Side chains at the interface of a minibinder and a DinB-like protein

The starting design was an 89-residue minibinder that laid its third helix against the target, a bacterial DinB-like domain-containing protein, with support from the helices on either side.

Target sequence: MSQRVDDIVKRFRSLSDEVIAFVESLSDEDWTRVCEWEQWTVGVTARHLGAGHFAIFSMTDMIVRGEELPQLTMDQVNEMSKEDARAHADCTKEEALEYLRTNSARMAEFISALSDDDLDRKSHMPAFGGEFTSEQFMEFIIFENAVQHFNSMKAAVAI

Starting binder sequence: SEEEKERIFEFLEEMRESLEEIKEEEDTEFTRTLLEMVDDVIENFDEYVKKKNFKAKILLLAIRFSSVSSDYELTSAFFDLWDSFDFNF

Predicted complex (target, then binder):
Amino acid sequence: MSQRVDDIVKRFRSLSDEVIAFVESLSDEDWTRVCEWEQWTVGVTARHLGAGHFAIFSMTDMIVRGEELPQLTMDQVNEMSKEDARAHADCTKEEALEYLRTNSARMAEFISALSDDDLDRKSHMPAFGGEFTSEQFMEFIIFENAVQHFNSMKAAVAI
Amino acid sequence: SEEEKERIFEFLEEMRESLEEIKEEEDTEFTRTLLEMVDDVIENFDEYVKKKNFKAKILLLAIRFSSVSSDYELTSAFFDLWDSFDFNF
């Protein structure tokens, strides 16, 4: 495992452990509070992190393999996220934790198996401004957007 | 393989059936559009299988389906199936 890969794995494990611990600590009242940015409950947002962001290894693997990604626009990504939140408005804490635990383990295992060449593999998608590397893709989805959701949940429960 | 193609086709049919039920309970443009996309792939399956972007197309359908479906067993089974295939047809 290269130092680049090792650093990414450590960053991800630290983030995922913190998110999982935070979600485990939520009360029933916390669960129903609304995240201002997303306009979703804390519970829906937690599920979104686990089922969506922590599952990004499937698309990242396509980049690493040189396979064409779905050519999504940002409007399409937002439409899917909005529909996902609506359809799963009644998700449970246990459901969200199952996604978070399972997919974080899969994501950490995926990152650990990458090489530096894998990190530099390029792809493209309209939603993310054209061309990017697999490392940039993970940085955006996990360490920027997922962290933004995490911070939004923390703010919502801080009252 | 032909077995892989058959399993993907069967999953698309299950997806269509589920979407018809979802649409019947709540008819949204998102669900109607997805159902049309799934119908098109089913009706033209032999043509879609030959395309370079077939894997990406199937993944797109699965992600859209998981966005509207409450059936986590069906969506989970698909992603297990998708991960197991090399998409060489």

At one end of the interface, binder K55, A56, L59 and W82 covered target M62, E67 and P70. Further along, binder F30, I63, R64, S67 and V68 met a largely acidic target helix bearing E79, M80, E83 and D84. Binder E26 formed a salt bridge with target R86, and binder S69 made a backbone hydrogen bond to target H88. All structures and effects on binding described here were computed, not measured.

The first mutant, S67V in the binder's third helix, ranked far higher than the starting design and became the current lead. Serine had rested only on target D84, whereas valine also reached M80 and E83, and its backbone hydrogen-bonded to H88. Binder Y72 and T75 also arrived at target F54, so the gain may have come from a resettling of the fourth helix as much as from local packing.

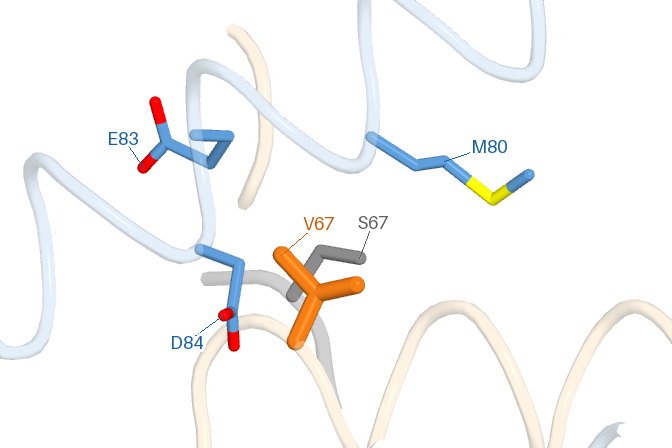
S67V beside target M80, E83 and D84, with the old side chain gray, the new one orange and target residues blue. Throughout, dashed lines are the polar contacts of just the one model drawn; the text goes by what most predictions agree on, which may be fewer bonds.

With S70T/Y72R the modelled interface improved, and both replacements were kept. Binder position 70, in a loop, only grazed the target before and after. At position 72, in the fourth helix, tyrosine had touched target F54, E98, Y99 and T102 and hydrogen-bonded to N103. Arginine instead lay against E95 and formed a salt bridge with E98. A positive charge plausibly suited this acidic patch, although neither replacement was tested alone.

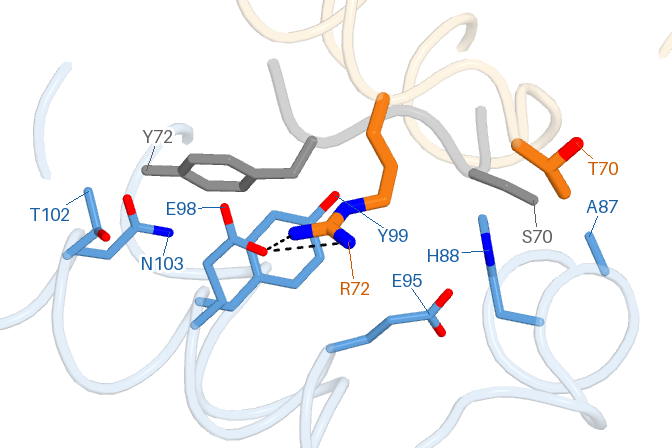
S70T/Y72R with target A87, H88, E95, E98, Y99, T102 and N103.

V67S/F79N ranked far worse than the current lead. The serine still touched target D84 and hydrogen-bonded to the backbone of M80. In the binder's fourth helix, however, F79 had lain against target F54, and the small, polar asparagine found no lasting partner. Binder L59 lost F54 as well. Uncovering that aromatic ring was a plausible cause, but this mutant could not separate the two replacements.

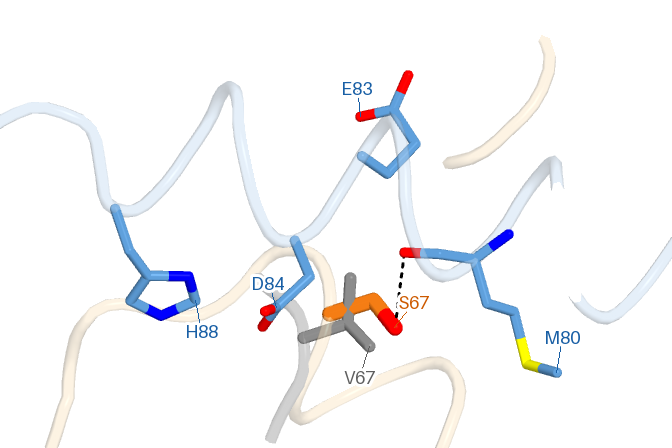
V67S, from V67S/F79N, with target M80, E83, D84 and H88.

V67S on its own left predicted binding essentially unchanged, and valine stayed. Serine kept target D84 but gave up E83 and the hydrogen bond to H88, while binder I63 regained M80. This pointed to F79N as the costly replacement in the previous pair. It also suggested that valine's early advantage depended on the surrounding sequence.

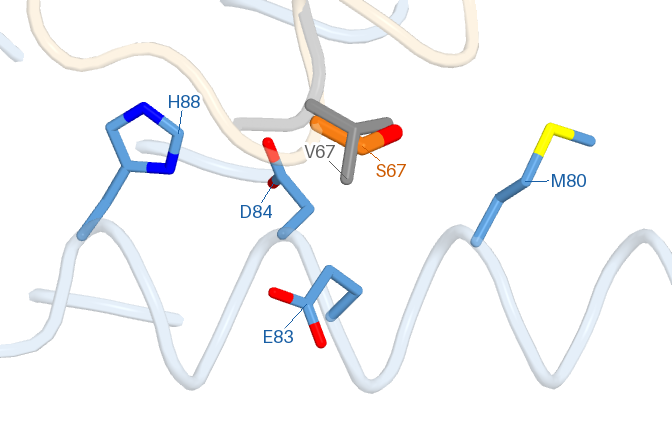
V67S alone with target M80, E83, D84 and H88.

The calculation strongly disfavored E26K/F30L. Binder E26 had reached from a loop to pair with target R86, and lysine, carrying the same charge as arginine, made no stable contact. In the second helix, the ring of F30 had spanned target E79, M80 and E83, whereas leucine reached only E83. Binder R64 also lost its salt bridge to target E79. Either replacement, or both, could have been responsible.

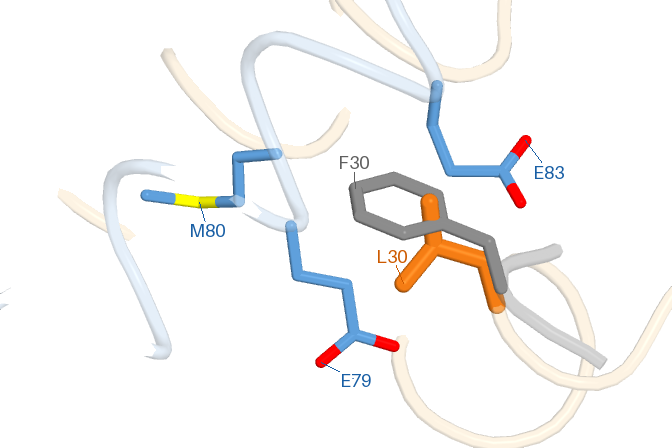
F30L, from E26K/F30L, with target E79, M80 and E83.

S66V, in the third helix, also ranked far lower. Serine had only brushed target R47, D84 and H88, and valine brushed only H88. Further away, binder R72 lost target E95 and binder W82 lost F54. The local contacts did not explain so large a drop.

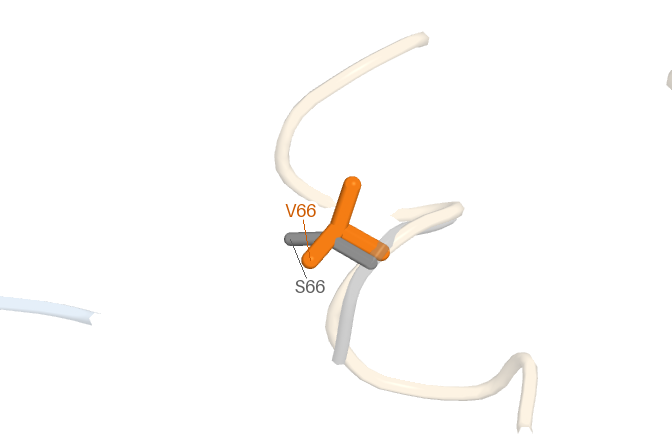
S66V, with no target residue near enough to be drawn.

Predicted binding improved with W82F, which became the current lead. In the fourth helix, tryptophan had touched target F54 and hydrogen-bonded to S58. Phenylalanine gave up that bond and settled against S58 and M62, while binder S76 picked up F54 and binder I63 picked up M80. A smaller, wholly nonpolar ring may have fitted better beside M62.

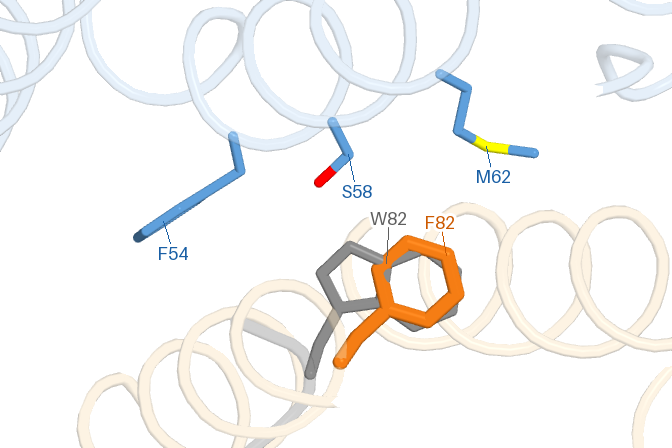
W82F with target F54, S58 and M62.

F79Y/D83E ranked about level with the current lead and was not kept. Tyrosine met target F54 just as phenylalanine had. Binder D83, also in the fourth helix, had touched target F57, hydrogen-bonded to S58 and paired with R106. The longer glutamate lost the hydrogen bond and gained F54, retaining both F57 and the salt bridge. Preserving the ring and the charge was apparently enough.

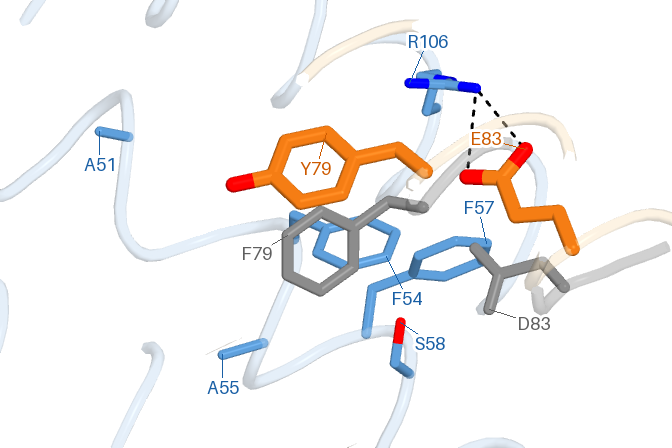
F79Y/D83E with target A51, F54, A55, F57, S58 and R106.

V67S, now tested alongside binder F82, again made no appreciable difference to predicted binding. Serine stayed against target E83 and D84, and a hydrogen bond to the backbone of M80 took the place of the one to H88. The exchange seemed roughly even, and the lead kept its valine.

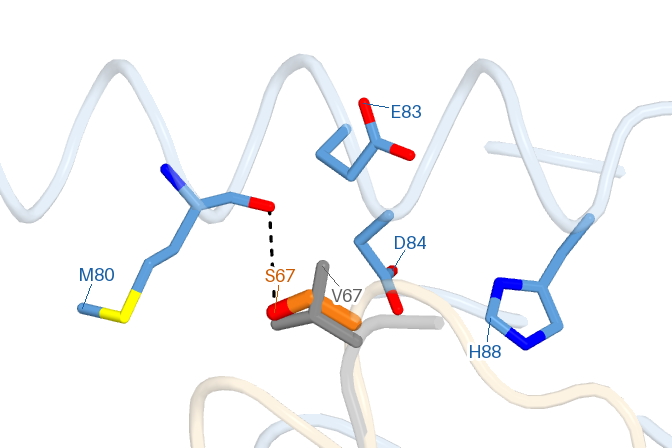
V67S in the F82 background, with target M80, E83, D84 and H88.

F79Y alone left the ranking much as it was and was not adopted. The ring still lay on target F54 and now also touched A55, while binder S76 slipped off F54. Set beside the asparagine mutant, this suggested that the ring mattered and an added hydroxyl did not.

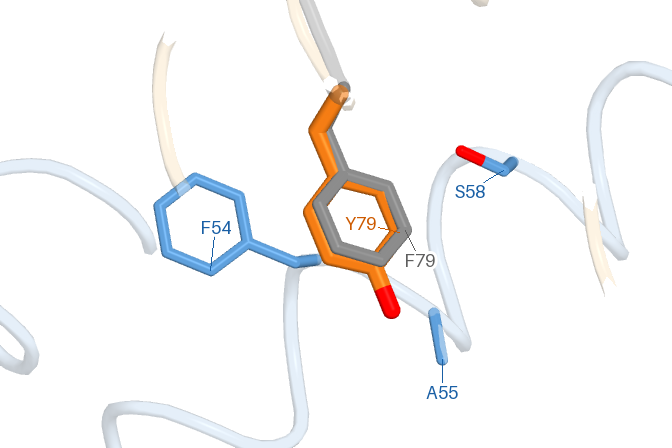
F79Y with target F54, A55 and S58.

The modelled interface deteriorated with V67I. Isoleucine made the same contacts as valine, with target M80, E83, D84 and H88, but binder I63 lost M80. Since serine and valine both fitted here, the extra carbon may have been more than the site could comfortably hold.

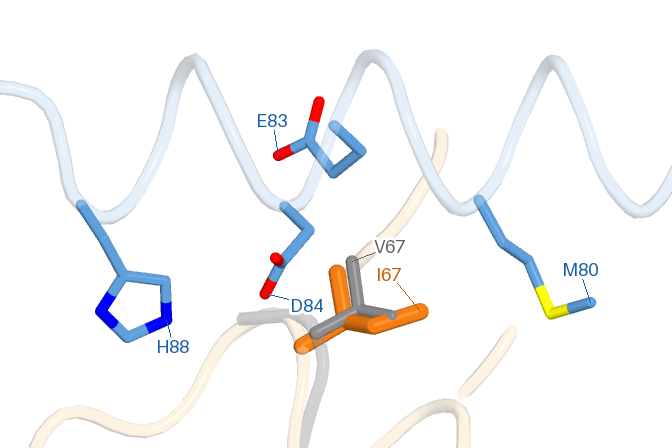
V67I with target M80, E83, D84 and H88.

V67P ranked far worse. Valine's contacts could not be compared with proline's, because the mutant could not be placed reliably on the target. Proline lacks an amide hydrogen and restricts the backbone, so it probably distorted this part of the third helix.

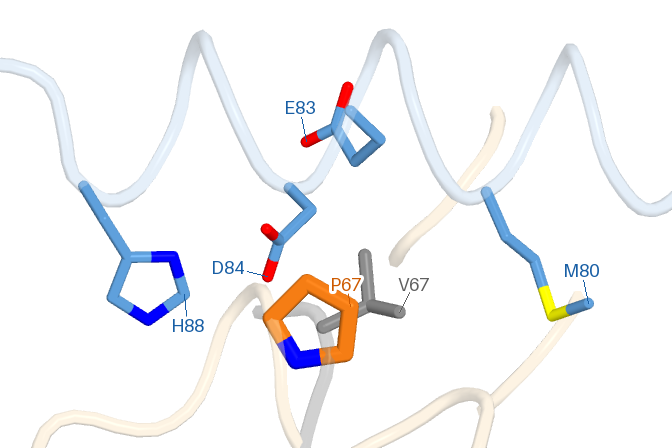
V67P, laid onto the earlier design's pose, with target M80, E83, D84 and H88.

Predicted binding was sharply reduced for L59Y/S76P. Binder L59 had touched target S58 and P70, and binder S76 had touched F54, but the mutant's position on the target was too uncertain to assign contacts. A bulky tyrosine could have crowded the interface, or proline could have disrupted the fourth helix. Their effects were not separated.

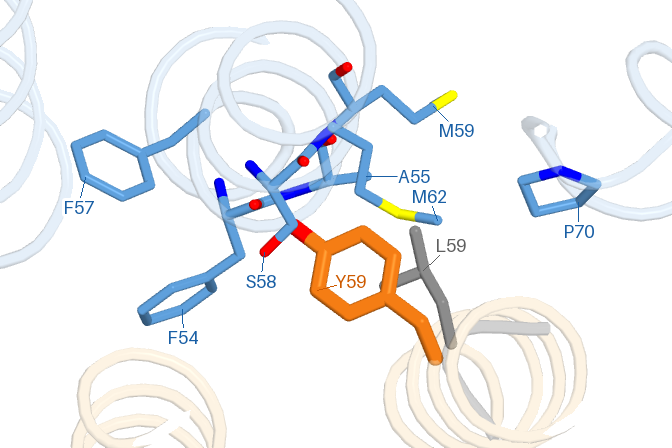
L59Y, from L59Y/S76P and laid onto the earlier design's pose, with target F54, A55, F57, S58, M59, M62 and P70.

E26D/L60E/V67S was favored by the calculation, and all three replacements entered the current lead. Aspartate preserved the salt bridge with target R86, despite sitting near the like charge of target E83. In the third helix, L60 had only skimmed target P70 and L72, whereas glutamate rested against L72. Serine again hydrogen-bonded to the backbone of target M80. Because V67S alone had been neutral, the gain probably involved E26D, L60E or the combination, though the contacts offered no clear reason.

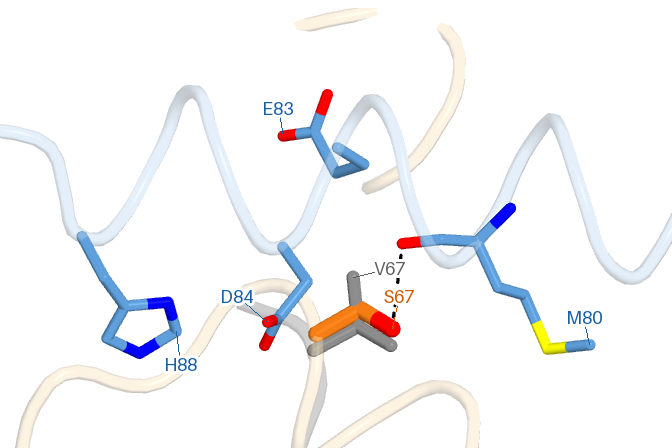
V67S, from E26D/L60E/V67S, with target M80, E83, D84 and H88.

F30Y ranked neither appreciably higher nor lower, so phenylalanine remained. Tyrosine covered the same target residues, E79, M80 and E83, although binder S67 lost E83. As at binder position 79, one aromatic ring seemed able to stand in for the other.

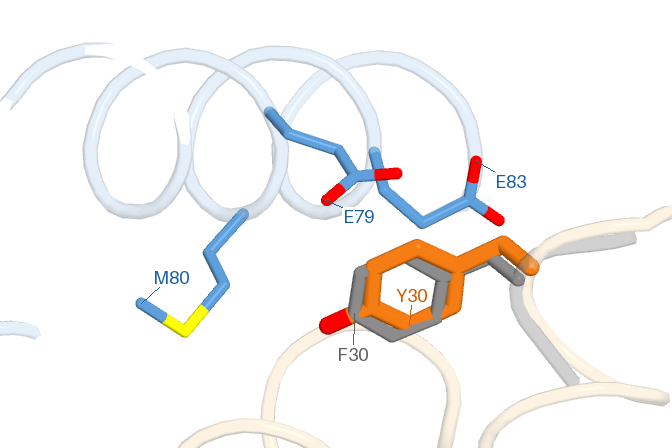
F30Y with target E79, M80 and E83.

N53D/L59V/F82Y ranked lower and was set aside. In a binder loop, N53 had scarcely met target E68, and aspartate put a like charge beside it. Valine at 59 gave up leucine's contacts with target S58, M59 and P70 and touched M62 instead. Tyrosine at 82 added hydrogen bonds to target D61 and the backbone of S58, while binder D86 came close to the acidic target E67. Repulsion and lost packing may have outweighed the new bonds, but no single replacement could be blamed.

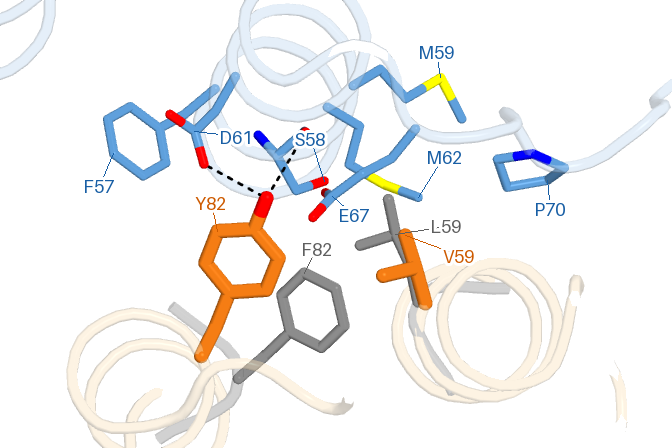
L59V and F82Y, from N53D/L59V/F82Y, with target F57, S58, M59, D61, M62, E67 and P70.

The best design overall was therefore the one reached with E26D/L60E/V67S. It ranked far higher than the start, with a confidently predicted interface, and differed from it by E26D/L60E/S70T/Y72R/W82F. Position 67 had returned to serine.

Final binder sequence: SEEEKERIFEFLEEMRESLEEIKEEDDTEFTRTLLEMVDDVIENFDEYVKKKNFKAKILELAIRFSSVSTDRELTSAFFDLFDSFDFNF

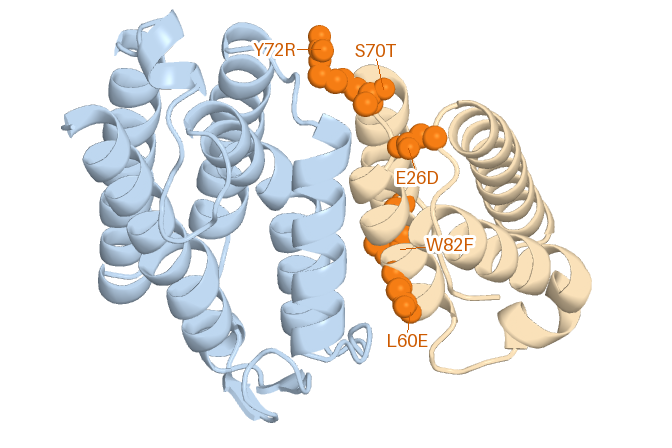
The whole final complex, with the target pale blue, the binder pale orange and the side chains that differ from the start as orange spheres.

For this target, the predictions favored nonpolar cover bordered by complementary charges. The preferred designs had phenylalanine or tyrosine at binder 79 against target F54, and either ring at binder 30 across target E79, M80 and E83. Phenylalanine beat tryptophan at binder 82, beside target M62, while binder L59 and I63 covered target P70 and M80. Binder 67 needed to stay small, as serine or valine. Around the edges, these designs carried acidic residues at binder 26, facing target R86, and at 80 and 83, facing target R106. Binder R72 and K55 paired with target E98 and E67, and binder E60 lay against target L72.

The calculation disfavored valine at binder 66, isoleucine or proline at 67 and, by inference, asparagine at 79. Other warnings came only from combined replacements and were less certain: a positive charge at binder 26, a smaller side chain at 30, an acid at 53, a larger or smaller residue at 59, proline at 76 and tyrosine at 82.